# Fitting a minibinder to a bacterial Bro-N domain-containing protein

The surface this binder covered on its target, a bacterial Bro-N domain-containing protein, was mostly helical, with strand and loop residues along one edge. Aromatic and aliphatic side chains lay in the middle, and charged ones ran around the rim. The binder, 91 residues long, met it with its first and third helices.

Target sequence: MRRTLHNSEWWFAIVDIVAVLTDSIDPAGYVKDIRRRDAELSKGWGQIATPLWIETPGGKQKANCANTEGIFRIIQSIPSPKAEPFKRWLARVGYEWLQEIEDPELATKRTRALYKAKGYSNNWIEKRMRQEILITLRTKESRPCNLSSRP

Starting binder: SEERERKLRQFVLAVKLSIEIFIAIIEAATEEELERRYDKLLARTLKQFDDPEEAEEFKRRFGKSYRRNYKELRKVFRESSESSRERRRRQ

Nothing was tested at the bench: every structure and every effect on binding here came from a model. Each design added mutations to the best binder so far, called the reference, and was compared with it.

## 1. I21->V, E57->R and F77->Y

If I had to sum up the prediction for I21->V, E57->R and F77->Y in a word, it'd be better. Binder F77 had rested against target V20, L21 and K82. Tyrosine kept those neighbours, reached P85 and F86, and hydrogen-bonded to the target backbone at K82, A83 and F86, which phenylalanine's ring cannot do.

Binder E57 had made no lasting contact, whereas arginine formed a salt bridge with target E100. V21 touched target W89 as isoleucine had. The binder also shifted, so the credit could not be assigned to one mutation. All three entered the reference.

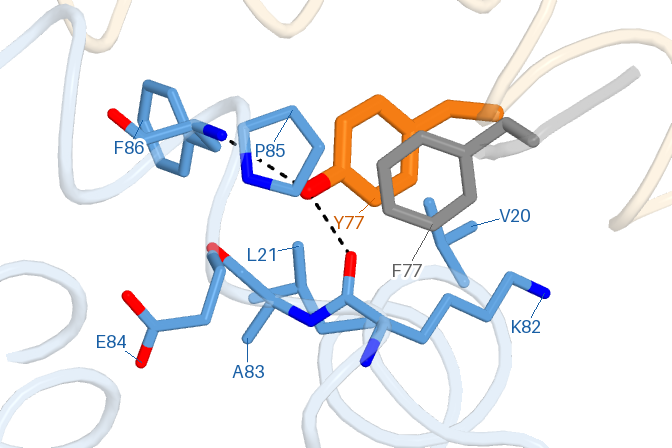
F77->Y near target V20, L21, K82, A83 and F86, with the old side chain gray, the new one orange and target residues blue. Here and below, any dashes link polar atoms that lie close in one sampled model; some don't hold up in repeat predictions, and the text doesn't count them.

## 2. E72->D and Y77->L

E72->D with Y77->L greatly weakened predicted binding. Leucine, shorter and lacking a hydroxyl, held none of the tyrosine's packing or backbone hydrogen bonds, and the binder moved. Position 72 had only grazed target P85 and R88, and aspartate still grazed P85, so losing the tyrosine seemed the likelier cause.

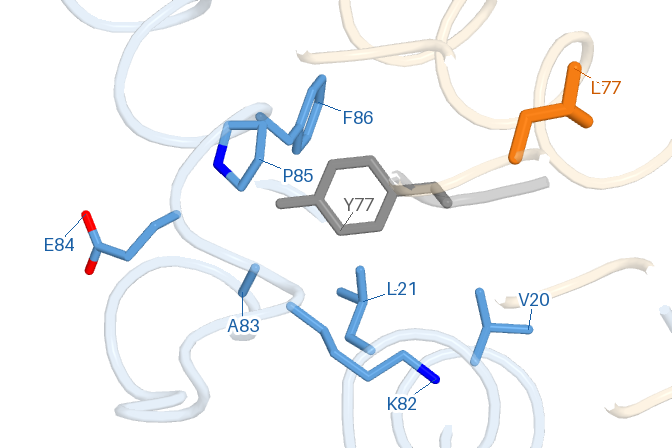
Y77->L beside target V20, L21, K82, A83 and F86.

## 3. R4->V, I23->V, I26->F and R61->G

With R4->V, I23->V, I26->F and R61->G in the binder, the complex was expected to be less stable. Binder R61 had lain against target W97, hydrogen-bonded to the backbone of E96 and paired with E100. Glycine gave all that up and tends to destabilize helices, making it my main suspect.

Elsewhere, V4 lost a faint contact with target I101, V23 stayed on target M1 and F12, and F26 added target M1 to its contact with V20.

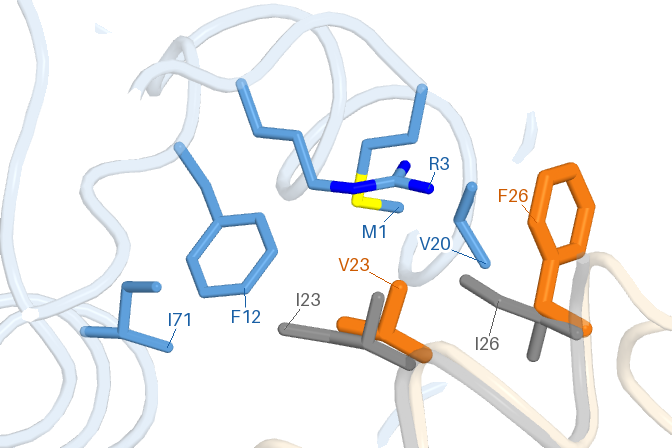
I23->V and I26->F among target M1, F12 and V20.

## 4. S18->A, R57->Y and S81->G

My reading of the model was that S18->A, R57->Y and S81->G left binding about unchanged. Alanine sat against target W89 as serine had. Y57 traded the salt bridge with target E100 for a hydrogen bond and reached target R110 and L114, perhaps an even exchange. Position 81 stayed clear of the target, and the reference was kept.

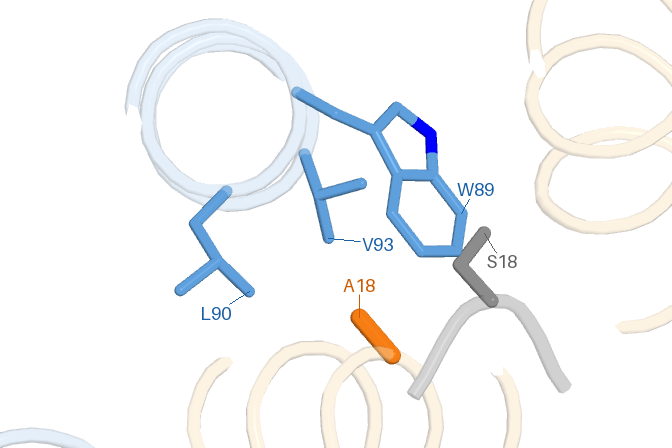
S18->A next to target W89, L90 and V93.

## 5. K7->E, F58->P and N69->K

The short version of the prediction for K7->E, F58->P and N69->K was much worse. The model could not place this binder reliably, so only the old contacts offered clues. Binder K7 had leaned on target I101, F58 on W97, and N69 on W89 while hydrogen-bonding to R92.

Each mutation carried a plausible cost. Glutamate brought negative charge toward an acidic stretch of the target, proline could disrupt the third helix, and lysine put positive charge beside target R92.

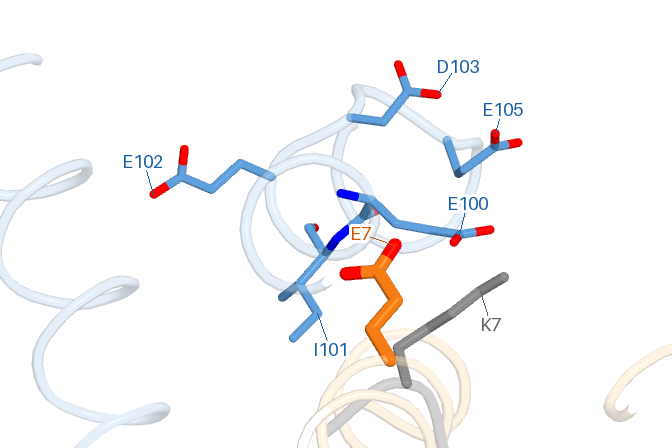
K7->E, laid onto the reference pose, near target E100, I101 and E102.

## 6. K7->E, A14->K, E27->D and Y66->R

K7->E, A14->K, E27->D and Y66->R sharply reduced computed binding. Again no trustworthy arrangement emerged. Besides repeating the charge reversal at position 7, this design put a long, charged residue where binder A14 had fitted against target W97. It also shortened E27, which had bonded to the backbone of target M1 and paired with R3, and replaced Y66, which had brushed target W89. No single cause could be separated out.

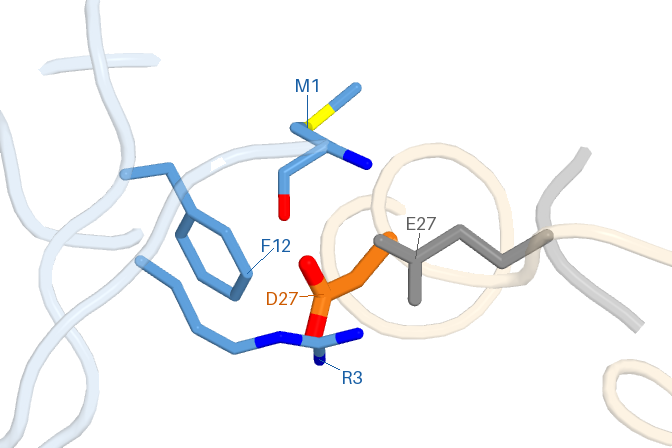
E27->D, laid onto the reference pose, near target M1, R3 and F12.

## 7. R9->T and F58->Q

Once the binder acquired R9->T and F58->Q, the modelled complex was far less stable. Position 9 had no regular target partner either way. Binder F58 had packed against target W97, but glutamine only skimmed it; the binder shifted, and its R61 lost hold of W97 too. A flexible polar side chain was probably a poor substitute for ring-to-ring packing.

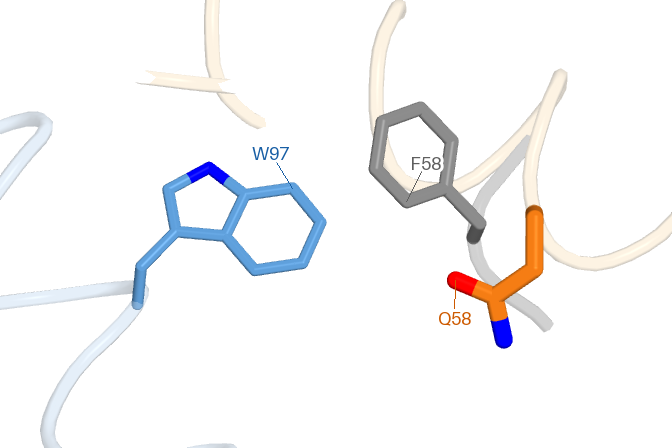
F58->Q beside target W97, with the old binder laid onto the new pose.

## 8. L8->E and R61->K

Going by the predictions, L8->E and R61->K strengthened binding. Glutamate kept the leucine's contact with target I101 and added a salt bridge to K140, suiting a spot where nonpolar surface met positive charge. Lysine preserved the arginine's interactions with target W97, E100 and the E96 backbone, and also packed against E96. Either could have helped, and both joined the reference.

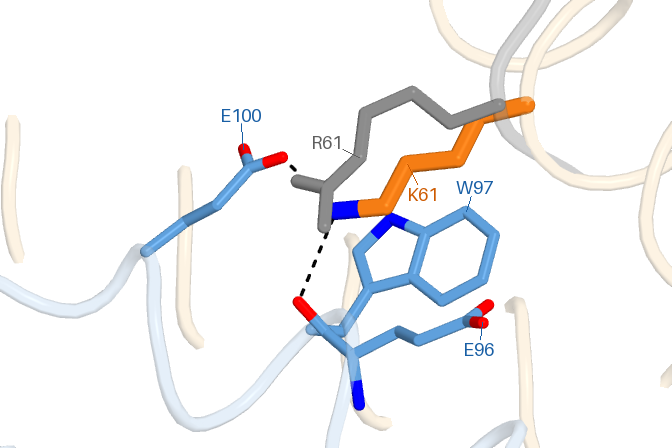
R61->K among target E96, W97 and E100.

## 9. E2->F and R57->K

In a word, the predicted effect of E2->F and R57->K was neutral. Binder position 2 remained away from the target. K57 dropped the arginine's salt bridge to target E100 with no evident penalty, suggesting that this pairing was dispensable, perhaps because binder K61 also engaged E100. The reference stayed put.

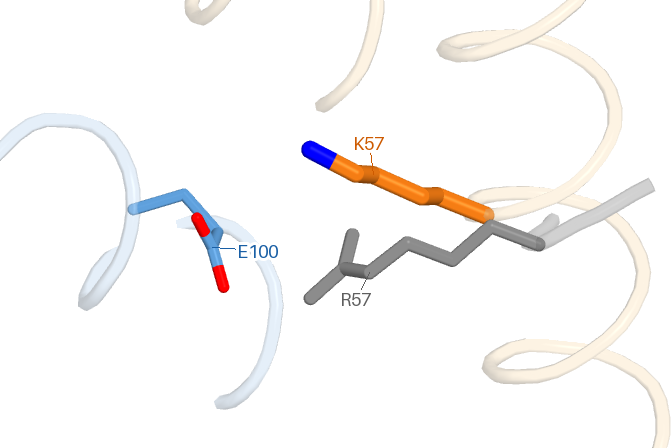
R57->K near target E100.

## 10. V21->I, K61->R, L73->F and Y77->F

V21->I, K61->R, L73->F and Y77->F weakened modelled binding by a wide margin. Without its hydroxyl, position 77 lost its backbone hydrogen bonds and kept only target L21 and K82 as neighbours. F73 touched target P85, F86 and W89 as leucine had, I21 stayed on W89, and R61 gave up only the packing against E96.

Together with design 2, this pointed to the tyrosine as an anchor, though it was never changed alone.

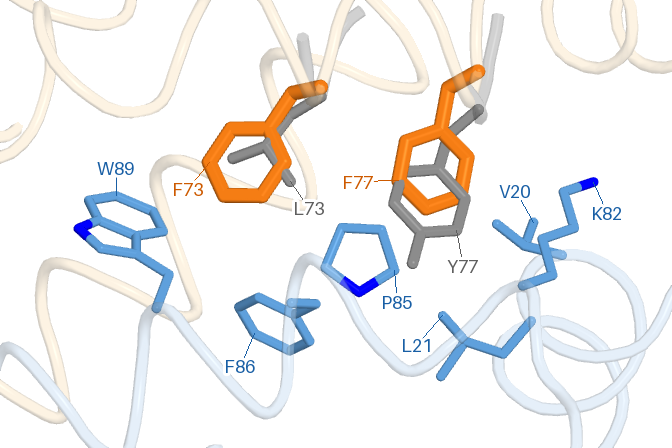
Y77->F and L73->F near target L21, K82, P85, F86 and W89, with the old binder laid onto the new pose.

## 11. K7->N and Y66->E

Given K7->N and Y66->E, the complex was predicted to be much less stable. N7 still touched target I101, and E66 packed against target W89, which tyrosine had only brushed. Those contacts did not explain the drop. Farther off, binder F62 lost target W97, Y77 lost its hold on A83 and P85, and K61 came close to the like-charged target R110, so the damage may have been indirect.

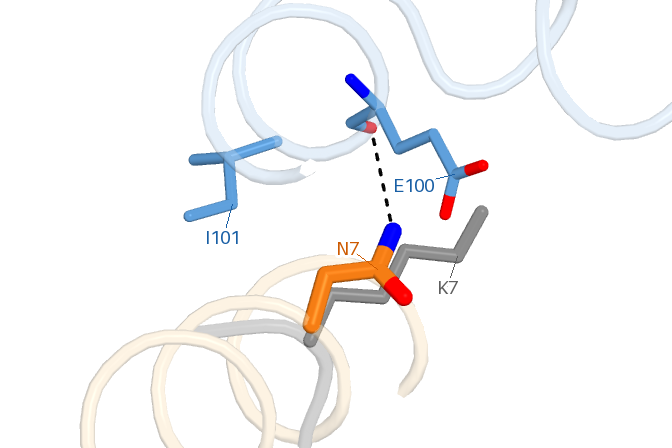
K7->N beside target E100 and I101, with the old binder laid onto the new pose.

## 12. V15->Y, F62->V and S80->D

My take from the model was that V15->Y, F62->V and S80->D weakened binding. Binder V15 had touched target F72 and L137. Tyrosine kept F72, reached L90, V93 and G94, and hydrogen-bonded to their helix's backbone.

However, binder F62 had spanned target W89 and W97, and valine managed only a glancing contact with W97. That loss may have outweighed the new bonds. Position 80 grazed target K82 before and after.

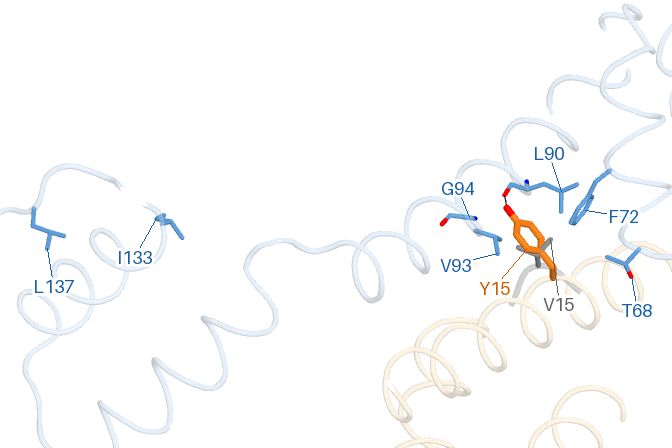
V15->Y among target F72, L90, V93, G94 and L137.

## 13. E2->L, E3->L and F58->L

Summed up, the computed verdict on E2->L, E3->L and F58->L was far worse. L2 stayed off the target, L3 gained a contact with target A107, and L58 still touched W97. Yet binder F62 lost W97, F11 lost target L98, and E8 lost I101. The aromatic ring at 58 may have supported the surrounding packing, which would also fit the proline and glutamine designs.

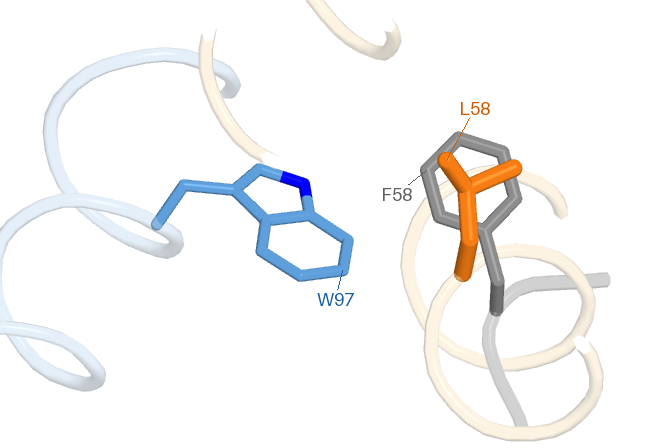
F58->L beside target W97.

## 14. E8->L, F11->L, S18->A and L34->F

E8->L, F11->L, S18->A and L34->F lowered predicted affinity. Restoring leucine at 8 removed the salt bridge to target K140. Binder F11 had reached from target G94, W97, L98 and I101 across to I133, T136 and L137, while leucine held only W97 and L98. Either loss could have mattered. A18 remained on target W89, and position 34 lay outside the interface.

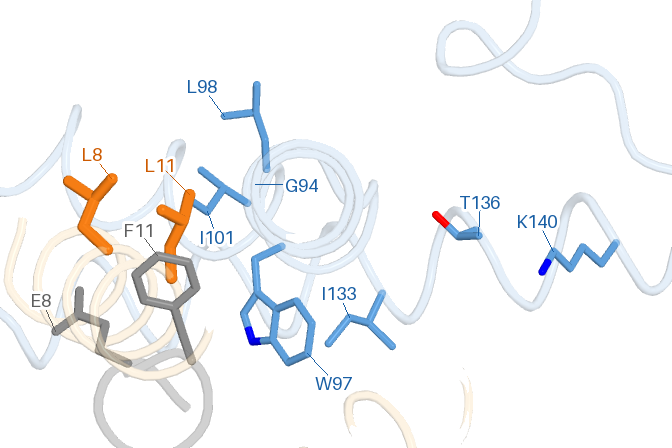
F11->L and E8->L near target W97, L98, I101, T136 and K140.

## 15. K7->L, A14->Y and R88->V

With K7->L, A14->Y and R88->V in place, the computed complex was far less stable. Binder A14 had nestled against target W97. Tyrosine instead lay on V93 and G94 and hydrogen-bonded to the target backbone, while the binder moved and its R4 and E8 came off target I101. The larger residue may have pushed the helix out of position.

L7 kept the lysine's contact with target I101, and binder V88 brushed target A19, where arginine had touched nothing consistently.

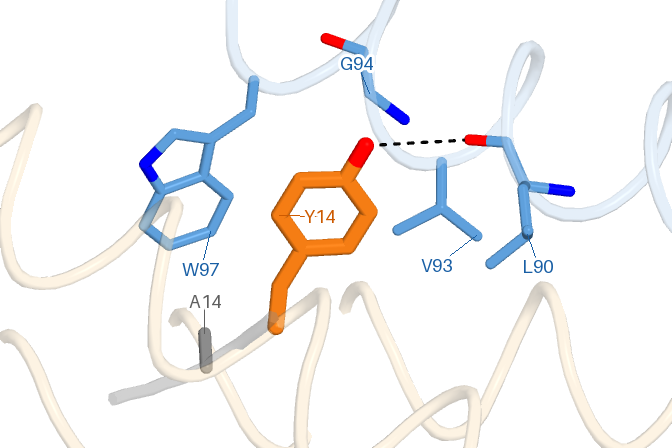
A14->Y among target L90, V93, G94 and W97.

## 16. F11->L, S18->A, F22->W and Y66->F

As I read the predictions, F11->L, S18->A, F22->W and Y66->F strengthened binding. Binder F22 had touched target L21 and F86; the larger tryptophan also reached I17 and V20, plausibly filling that hydrophobic patch more fully. A18 added target V93 to W89, and F66 skimmed W89 as tyrosine had.

L11 covered less than phenylalanine but held target G94, W97, I101 and T136, while binder V15 picked up I133. F11->L and S18->A had also appeared in design 14, so their value evidently depended on their company. All four passed into the reference.

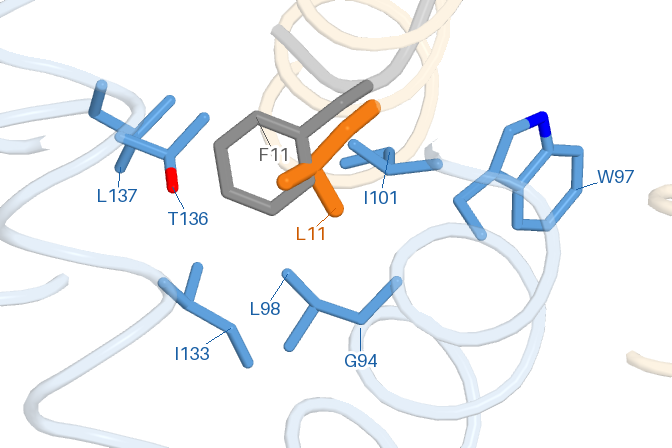
F11->L among target G94, W97, I101, I133 and T136.

## 17. K61->M and S80->K

My one-word summary of the prediction for K61->M and S80->K would be neutral. Methionine lost the lysine's salt bridge and hydrogen bond but lay along target E96, W97 and E100. K80 packed against target K82, which serine had only grazed. Alongside the glycine in design 3, this suggested that a long side chain mattered more than charge at 61. The reference was retained.

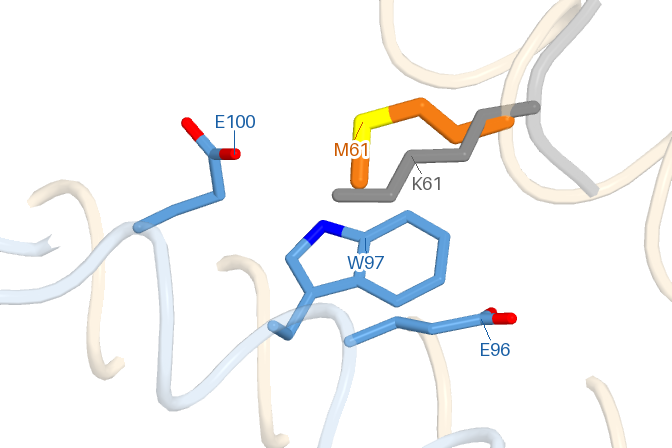
K61->M among target E96, W97 and E100.

## What the predictions favor

Design 16 was the best overall, with a confidently modelled interface and far better predicted binding than the start. It carried L8->E, F11->L, S18->A, I21->V, F22->W, E57->R, R61->K, Y66->F and F77->Y.

Final binder: SEERERKERQLVLAVKLAIEVWIAIIEAATEEELERRYDKLLARTLKQFDDPEEAERFKRKFGKSFRRNYKELRKVYRESSESSRERRRRQ

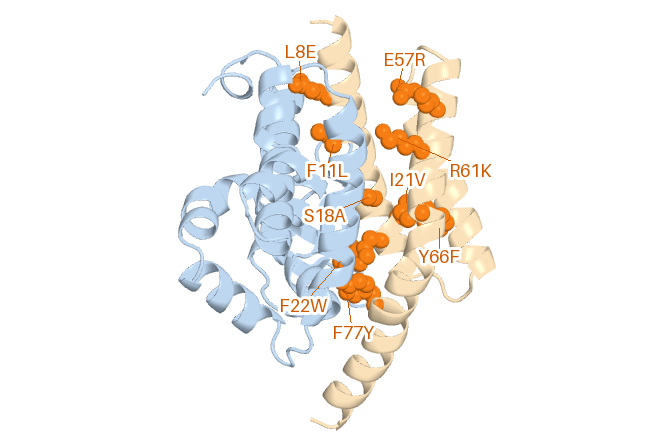
The whole final complex, with the target pale blue, the binder pale orange and side chains that differ from the start as orange spheres.

Mutations always came in groups, so these preferences are inferences. The predictions favored hydrophobic cover for target W89 and W97, with phenylalanines at binder 58 and 62 and small residues at 14 and 18. Around target V20, L21 and F86, they favored tryptophan at binder 22 and tyrosine at 77, whose hydroxyl could reach the target backbone. Aliphatic residues at binder 11, 15, 19, 23 and 73 completed the nonpolar face.

At the rim, they favored lysine at binder 7 by target E100 and I101, glutamate at 8 near K140, and a long side chain at 61 over W97. Positive charge at binder 57 or 61 looked individually dispensable. The changes to avoid were those that recurred in designs predicted to bind less well: replacing binder K7, F58 or Y77, or putting a large residue at 14.